The target, a GatB/Yqey family protein from Katanobacteria (possibly a single domain of it), presented a largely helical surface on which carboxylates and lysines lay among hydrophobic side chains. The chemical problem for an antibody Fv was to cover the nonpolar patches without stranding the charges beside them.

Target sequence: MTVAQIKLKLYEAQKGRDALRVSVLRYLLAAINNAEIAFRTQGKMLGAADVESIIEKQIEQRVDSIQSYKAGNRQDLVDNEAAEMRILKELLDDAQ

Starting design: VH: DVQLKQSGPGLVQPSQSLSITCTVSGFSLSLNSLHWVRQSPGKGLEWLGVIRFDGKTLYNAAFISRLTISKDNSKSQVFFKMNSLQANDTGIYYCGRLFLRSRRTYWGQGTSVTVSS VL: DIQMTQTTSSLSASLGDRVTISCRASQDVDDFLNWYQQKPDGTVKLLIYYASKLQSGVPSRFSGSGSGTDYSLTISNLEQEDIATYFCQQAWEGPFTFGGGTKLEIK

The predicted pose of the binder on its target:
Amino acid sequence: MTVAQIKLKLYEAQKGRDALRVSVLRYLLAAINNAEIAFRTQGKMLGAADVESIIEKQIEQRVDSIQSYKAGNRQDLVDNEAAEMRILKELLDDAQ
Amino acid sequence: DVQLKQSGPGLVQPSQSLSITCTVSGFSLSLNSLHWVRQSPGKGLEWLGVIRFDGKTLYNAAFISRLTISKDNSKSQVFFKMNSLQANDTGIYYCGRLFLRSRRTYWGQGTSVTVSS
Amino acid sequence: DIQMTQTTSSLSASLGDRVTISCRASQDVDDFLNWYQQKPDGTVKLLIYYASKLQSGVPSRFSGSGSGTDYSLTISNLEQEDIATYFCQQAWEGPFTFGGGTKLEIK
Repeated sequence: MTVAQIKLKLYEAQKGRDALRVSVLRYLLAAINNAEIAFRTQGKMLGAADVESIIEKQIEQRVDSIQSYKAGNRQDLVDNEAAEMRILKELLDDAQ
Repeated sequence: DVQLKQSGPGLVQPSQSLSITCTVSGFSLSLNSLHWVRQSPGKGLEWLGVIRFDGKTLYNAAFISRLTISKDNSKSQVFFKMNSLQANDTGIYYCGRLFLRSRRTYWGQGTSVTVSS
Repeated sequence: DIQMTQTTSSLSASLGDRVTISCRASQDVDDFLNWYQQKPDGTVKLLIYYASKLQSGVPSRFSGSGSGTDYSLTISNLEQEDIATYFCQQAWEGPFTFGGGTKLEIK
């Protein structure tokens, strides 16, 4: 998965007015940009495998939230986090 | 391609230390956590600990007094050291990019460790 | 800690058989359940993640099913290369615990 592929998916989500997907992809691109800056200070380039590692970390964040919301009996918030996590999982599974 | 290559001695005398180096390629240790797991005849697979992307470590409580995990991000190496080995520490020791909720899970080839008198 | 139980420690079957290996968690793991194959030489690889999703390069005769606390790995059309030990592992919350393993042998 490359940054260019993610930007294309963001553009398609914007055209389709998929607000949740737009929000998830914008947040992901911000995290990728921060990692690019950090890599640059070490003289390194962010590769496709690094982008996928960043996506995986965001999935972990959603799992942590789901666990917390389940403990608080907030199924509405669990469902929201699960929907965001599904978008991130699609990026990894698409790998195309 | 992702690879995790393990090195270290296979035969250890009682009360000695075990040191294993896991050298990774195909991903960055600054973005990924690396776990250690062992398999022993009596206990099957046991999680030993993790060194996180940020350098923070967590250890299985049963091993915390004698286990140290460290890393060098620039060399793509993770270091496992366990002190005071006894016969029941005999087994196969693995490093791994593990417990991710995705298909991108990878194990090292394993280090067979025998603790003999 | 979440306990993972594989009640069958070893299993014998014939080539071409369908076998099912069971795994039970002490609490709901919300489909965060992985299956690993350990070959006799000690190499370990992921077969199934998220209860039912097949890892790339794994033959389609492997499948995962289940939910909540009860999960299964099914191998159809058993082949000689499937001689291995099979482990389940929960990925819901740390420490990420393993089942005791099921050793599969060919008659």

All complexes were modeled, and every binding outcome drawn from them is a prediction rather than a measurement. HC and LC mark the binder's heavy and light chains, each numbered sequentially; residues without a prefix belong to the target.

## Round 1

HC L31D, HC L100A and LC Y50I were combined. HC Leu31, in CDR-H1, had rested against Phe39, Asp50 and Ile54; HC Leu100 had no stable contact, and LC Tyr50 only grazed Lys89. Predicted affinity decreased sharply, and no reliable pose emerged. A carboxylate probably suited neither the hydrophobic patch nor neighboring Asp50.

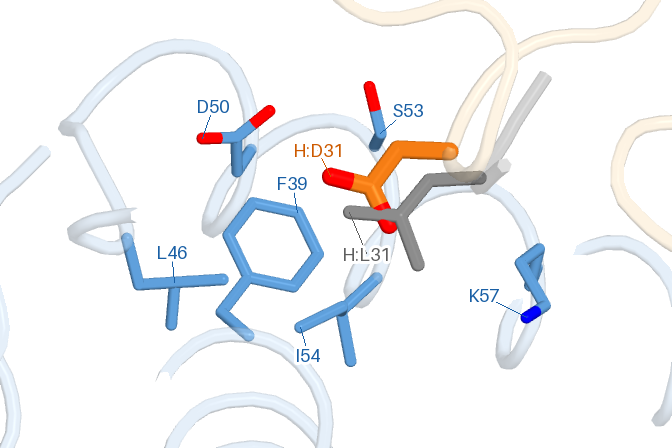
HC L31D overlaid near Phe39, Asp50 and Ile54, with the old side chain gray, the new orange and target residues blue. Only one of the repeated predictions is pictured each time, with dashes for its possible hydrogen bonds; only those that persist from model to model count as bonds in the text.

## Round 2

HC R101P and HC S102A, in CDR-H3, accompanied LC P95R. HC Arg101 had paired with Glu60 and touched Val63, HC Ser102 had hydrogen-bonded to Glu56, and LC Pro95 lacked a steady partner. The variant came out far behind in the prediction. Its placement was uncertain, perhaps because two polar interactions were removed together.

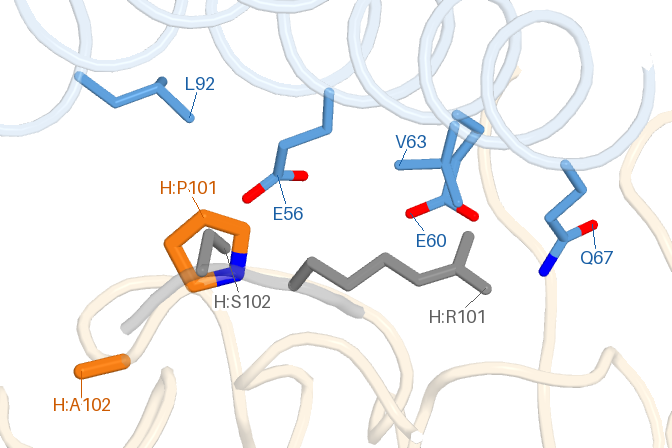
HC R101P and S102A overlaid near Glu56, Glu60 and Val63.

## Round 3

HC L31F and HC R101K altered the contacts with Phe39 and Glu60, while LC Y49G removed a framework hydrogen bond to Asp93. The set was predicted to be strongly deleterious and gave no dependable pose. Crowding by the phenyl ring or loss of the tyrosine may have contributed.

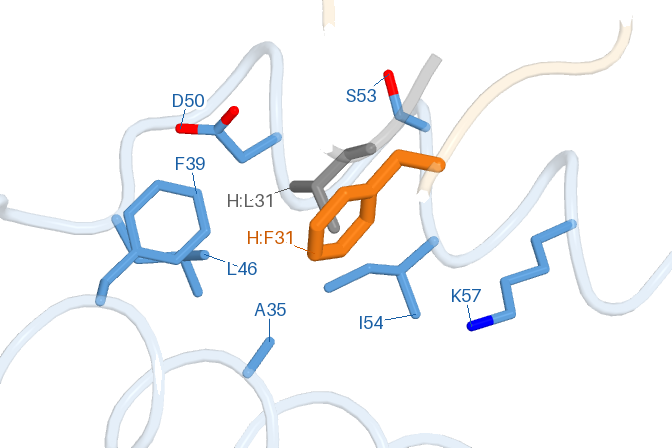
HC L31F beside Phe39, Asp50 and Ile54.

## Round 4

HC R97K and HC R101N replaced arginines paired with Glu56 and Glu60, respectively. Predicted affinity fell steeply. HC Lys97 kept its salt bridge, but HC Asn101 lay against Lys89 in a shifted pose that separated LC Phe32 from Val63. New contacts, including one from HC Arg52 to Asp64, apparently did not compensate.

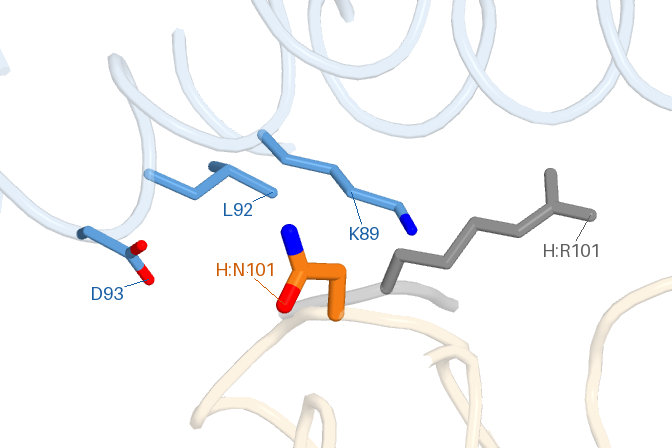
HC R101N near Lys89, Leu92 and Asp93, with the old binder superposed on the new pose.

## Round 5

HC R104A, LC F32Y and LC Y50S came next. HC Arg104 had engaged Glu52, Glu56 and the Ala49 backbone, LC Phe32 had covered Val63 and Met85, and LC Tyr50 had brushed Lys89. The prediction put this variant far behind, without a credible pose. Removing a cation from the acidic patch with nothing in its place was one plausible cause.

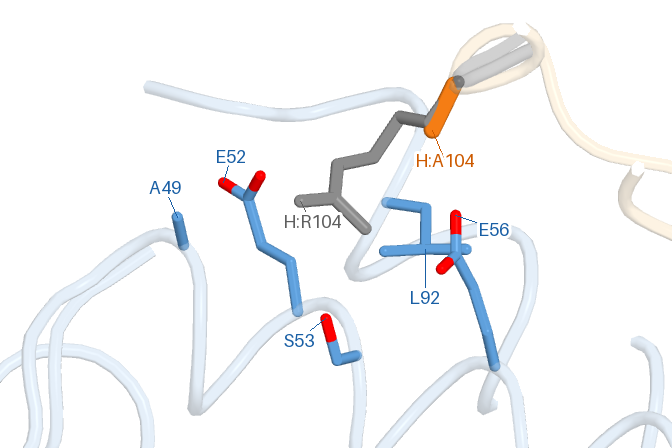
HC R104A overlaid near Ala49, Glu52 and Glu56.

## Round 6

HC R101P, at the Glu60 salt bridge, was paired with LC W92Y. The tryptophan, in CDR-L3, had lain across Ile66, Gln67 and Lys70, its backbone hydrogen-bonded to Gln67. Predicted affinity decreased. The binder shifted, leaving the proline without a lasting contact and the tyrosine on Met85, so the smaller ring may have anchored the loop less well.

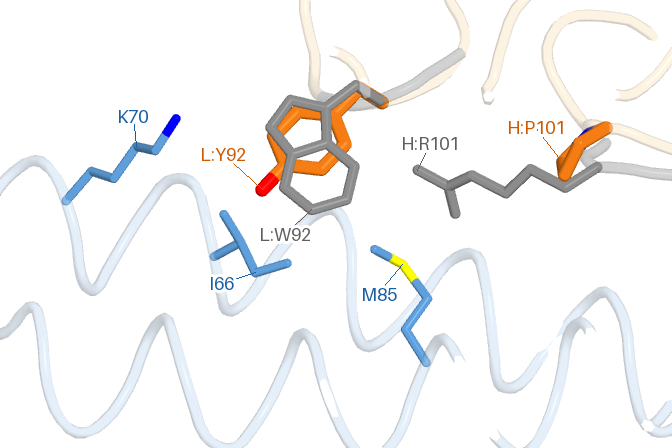
LC W92Y and HC R101P with Ile66, Lys70 and Met85, the old binder superposed on the new pose.

## Round 7

HC L31K and LC F32L changed the residues covering Phe39 and Ile54, and Val63 and Met85, respectively. They were predicted to be highly deleterious. No trustworthy pose resulted; a charge in one nonpolar contact and a lost ring in the other could each have been costly.

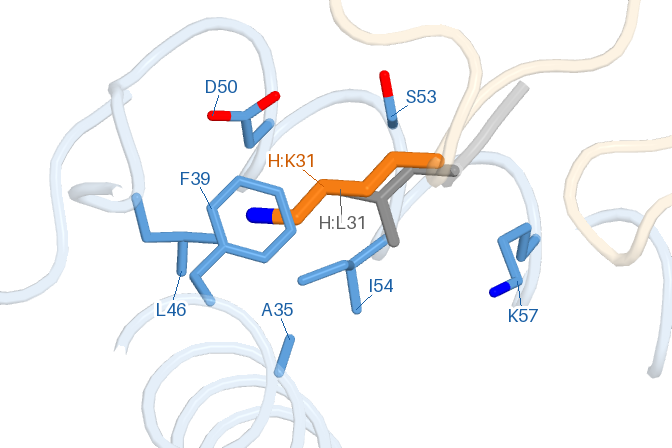
HC L31K overlaid near Phe39, Asp50 and Ile54.

## Round 8

LC W92Y returned at the Ile66 and Gln67 contact, alongside LC D31N at a position with no steady partner. This pair came out far behind in the prediction and could not be placed reliably. Suspicion again fell on losing the indole, although that change was never isolated.

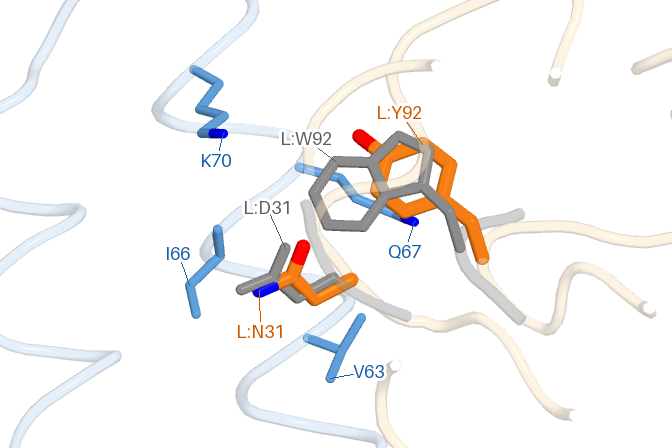
LC W92Y and D31N overlaid near Ile66, Gln67 and Lys70.

## Round 9

HC R101F and HC S102V put hydrophobic groups where polar ones had met Glu60 and Glu56. Predicted affinity dropped greatly, with no well-defined pose. Neither new side chain could donate a hydrogen bond, which may have left the carboxylates unsatisfied.

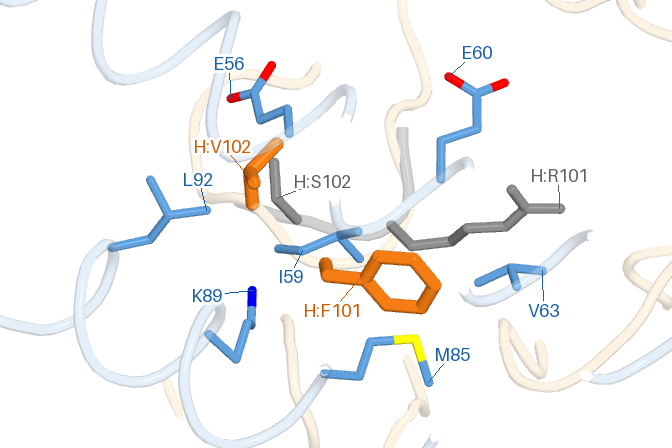
HC R101F and S102V near Glu56, Ile59 and Glu60.

## Round 10

LC F32L and LC W92V made aliphatic the two residues spanning Val63, Met85, Ile66 and Gln67. The prediction was strongly unfavorable and the pose unresolved. The smaller side chains probably covered too little of this surface.

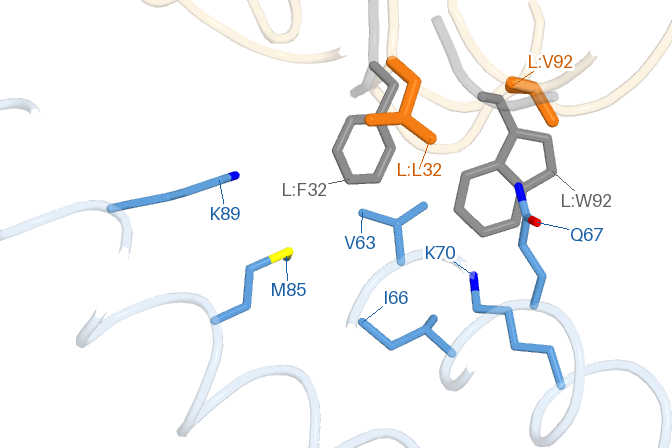
LC W92V and F32L overlaid near Val63, Ile66 and Met85.

## Round 11

HC R101Y exchanged the Glu60 salt bridge for a phenol, and LC E93Q neutralized a residue that grazed Gln67. The pair came out far ahead in the prediction and became the best design so far. HC Tyr101 packed against Ile59, Lys89 and Asp93 and hydrogen-bonded to Asp93, while LC Tyr50 gained a bond to Lys89. LC Gln93 still made only glancing contact. A ring with a polar tip seemed to suit this mixed site, though shedding a negative charge may also have helped.

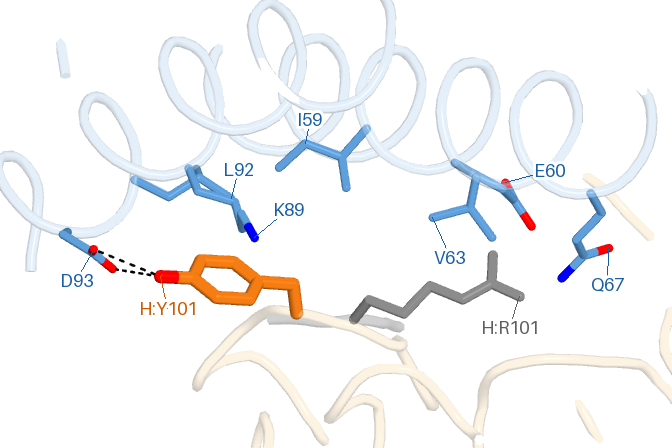
HC R101Y among Ile59, Glu60, Lys89 and Asp93.

## Round 12

HC L100V shortened a residue now touching Glu60 and Val63, while LC A91G and LC G94K changed two without stable contacts. Predicted affinity increased, and all three were carried forward. LC Lys94 formed salt bridges with Glu60 and Asp64, LC Gly91 skimmed Val63, and HC Val100 had no steady partner. The added charge pairing was the likeliest explanation.

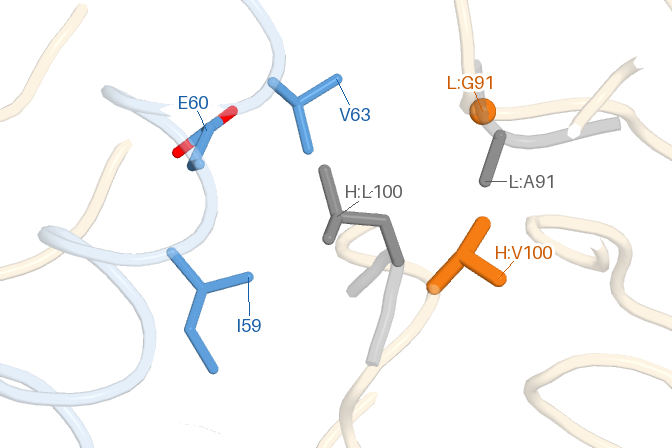
HC L100V and LC A91G near Ile59, Glu60 and Val63.

## Round 13

HC Y101N and HC R103Q replaced the tyrosine contacting Lys89, Leu92 and Asp93 and an arginine bonded to Gln96. The variant came out behind the best design so far in the prediction. HC Gln103 preserved the Gln96 bond, but HC Asn101, though touching Ile59 and Lys89, missed Leu92 and Asp93. Its shorter reach, or the arginine's lost charge, could account for this.

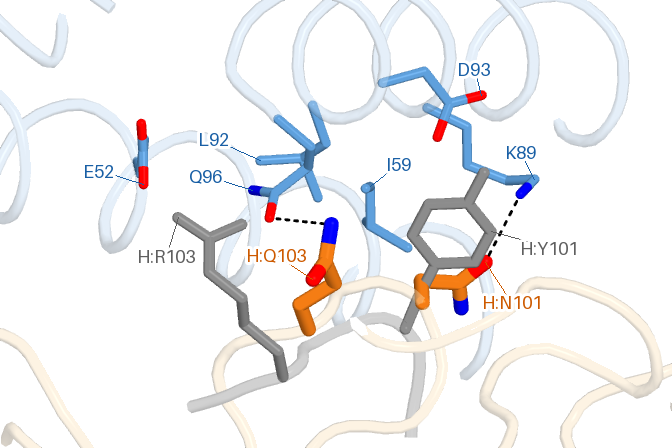
HC Y101N and R103Q near Lys89, Leu92, Asp93 and Gln96.

## Round 14

HC L31Y enlarged the residue on Phe39, while HC S102I and HC R104I removed polar contacts with Glu56 and, for the arginine, Ala49, Glu52 and Ser53. Predicted affinity decreased markedly, and no convincing pose was found. Isoleucines were probably poor neighbors for the carboxylates, and the tyrosine may have been too bulky.

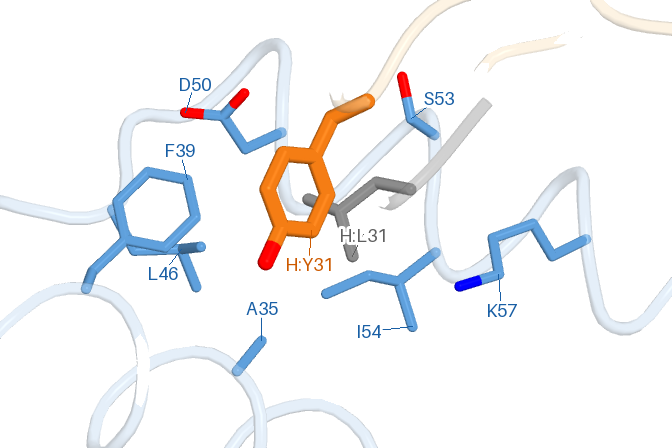
HC L31Y beside Phe39, Asp50 and Ile54.

## Round 15

HC F99R replaced a ring lying on Glu56, Ile59 and Glu60, and HC R104G removed the arginine paired with Glu52 and Glu56. Together they were predicted to be beneficial, giving a new best design so far. HC Arg99 hydrogen-bonded to Ser53 and packed against Glu56, and the HC Val100 backbone also bonded to Glu56. HC Gly104 made no stable contact, and HC Arg97 lost its salt bridge. The new arginine seemingly took over part of the old one's role, which might explain why this loss was tolerated when those in rounds 5 and 14 may not have been.

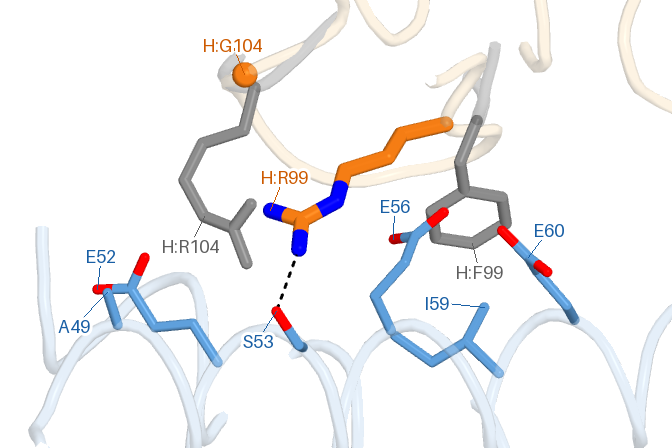
HC F99R and R104G near Glu52, Ser53, Glu56 and Glu60.

## Round 16

LC G91D and LC K94Q altered the glycine skimming Val63 and the lysine paired with Asp64. The prediction placed this variant behind. Neither new residue held a contact, and HC Ser102 and HC Arg103 lost their interactions with Glu56 and Glu52. Making the loop more negative probably worked against it beside an acidic helix.

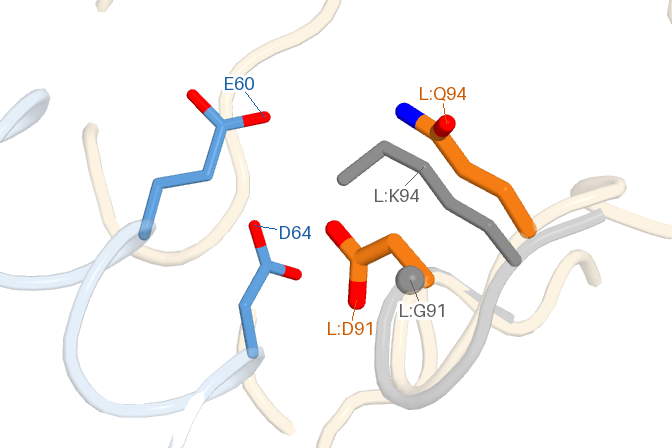
LC K94Q and G91D near Glu60 and Asp64.

## Round 17

HC L31G deleted the side chain covering Phe39 and Ile54, and HC R99E reversed the charge beside Ser53 and Glu56. These replacements were predicted to be severely deleterious. In a shifted pose, the glycine merely brushed Lys57 and HC Glu99 approached Glu60, suggesting both lost packing and repulsion.

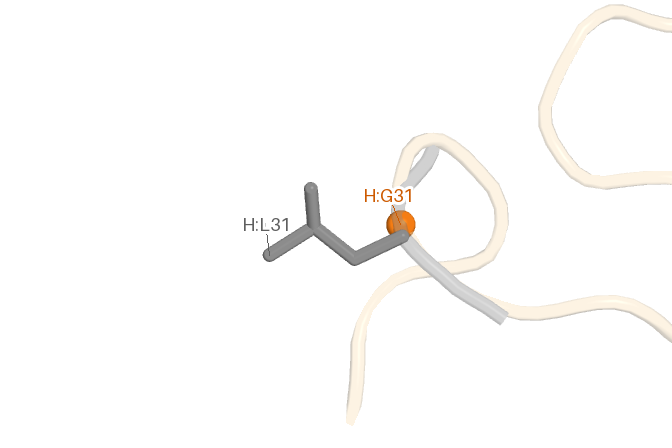
HC L31G, with the old binder superposed on the new pose and no target residue near enough to draw.

## Round 18

HC S30V and HC L31V changed a serine that grazed Phe39 and the leucine on Phe39, Asp50 and Ile54. The pair was predicted to be neutral and was not kept. Both valines packed against Phe39, and HC Val31 retained the leucine's other partners while adding Ser53. A smaller aliphatic group thus seemed adequate, at least with a second beside it.

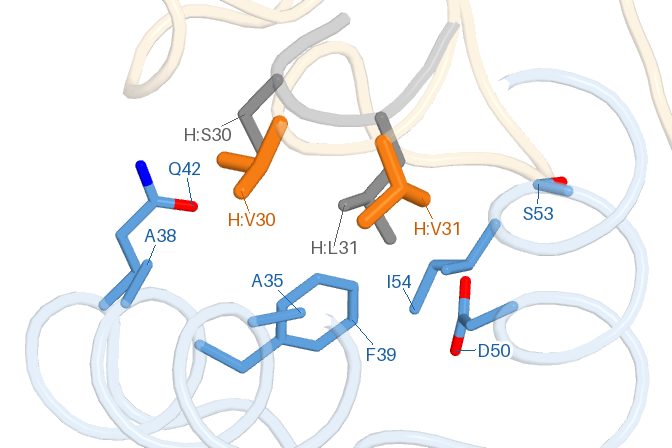
HC L31V and S30V near Phe39, Ser53 and Ile54.

## What the predictions favored

The best design overall came from round 15. It carried HC F99R, L100V, R101Y and R104G with LC A91G, E93Q and G94K, had a confidently modeled interface, and came out far ahead of the start in the prediction.

Final design: VH: DVQLKQSGPGLVQPSQSLSITCTVSGFSLSLNSLHWVRQSPGKGLEWLGVIRFDGKTLYNAAFISRLTISKDNSKSQVFFKMNSLQANDTGIYYCGRLRVYSRGTYWGQGTSVTVSS VL: DIQMTQTTSSLSASLGDRVTISCRASQDVDDFLNWYQQKPDGTVKLLIYYASKLQSGVPSRFSGSGSGTDYSLTISNLEQEDIATYFCQQGWQKPFTFGGGTKLEIK

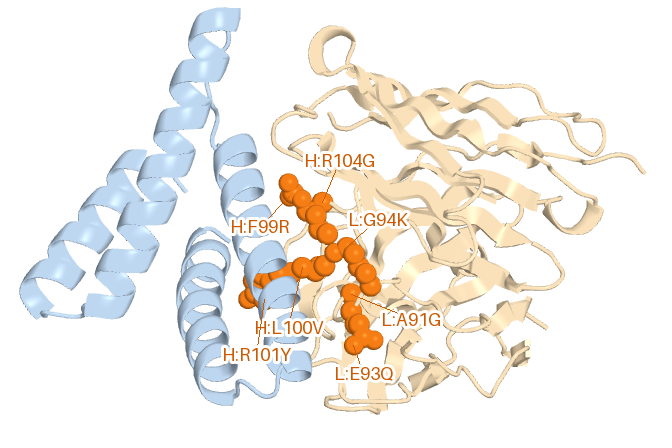
The final complex, with the target pale blue, the binder pale orange and side chains that differ from the start as orange spheres.

Because replacements were always combined, individual preferences remained inferences. The predictions favored a medium-sized aliphatic residue at HC 31 against Phe39 and Ile54, phenylalanine at LC 32 over Val63 and Met85, and tryptophan at LC 92 on Ile66 and Gln67. At HC 101 they favored tyrosine, which could both cover Ile59 and Leu92 and hydrogen-bond to Asp93.

The acidic helix was best met by cations and hydrogen-bond donors: HC Arg99 and Ser102 at Glu56, HC Arg103 at Glu52, and LC Lys94 at Asp64. The changes to avoid, on this computed evidence, were added carboxylates near that helix, nonpolar side chains at HC 102, smaller residues at LC 32 and 92, and charge, an aromatic ring or glycine at HC 31.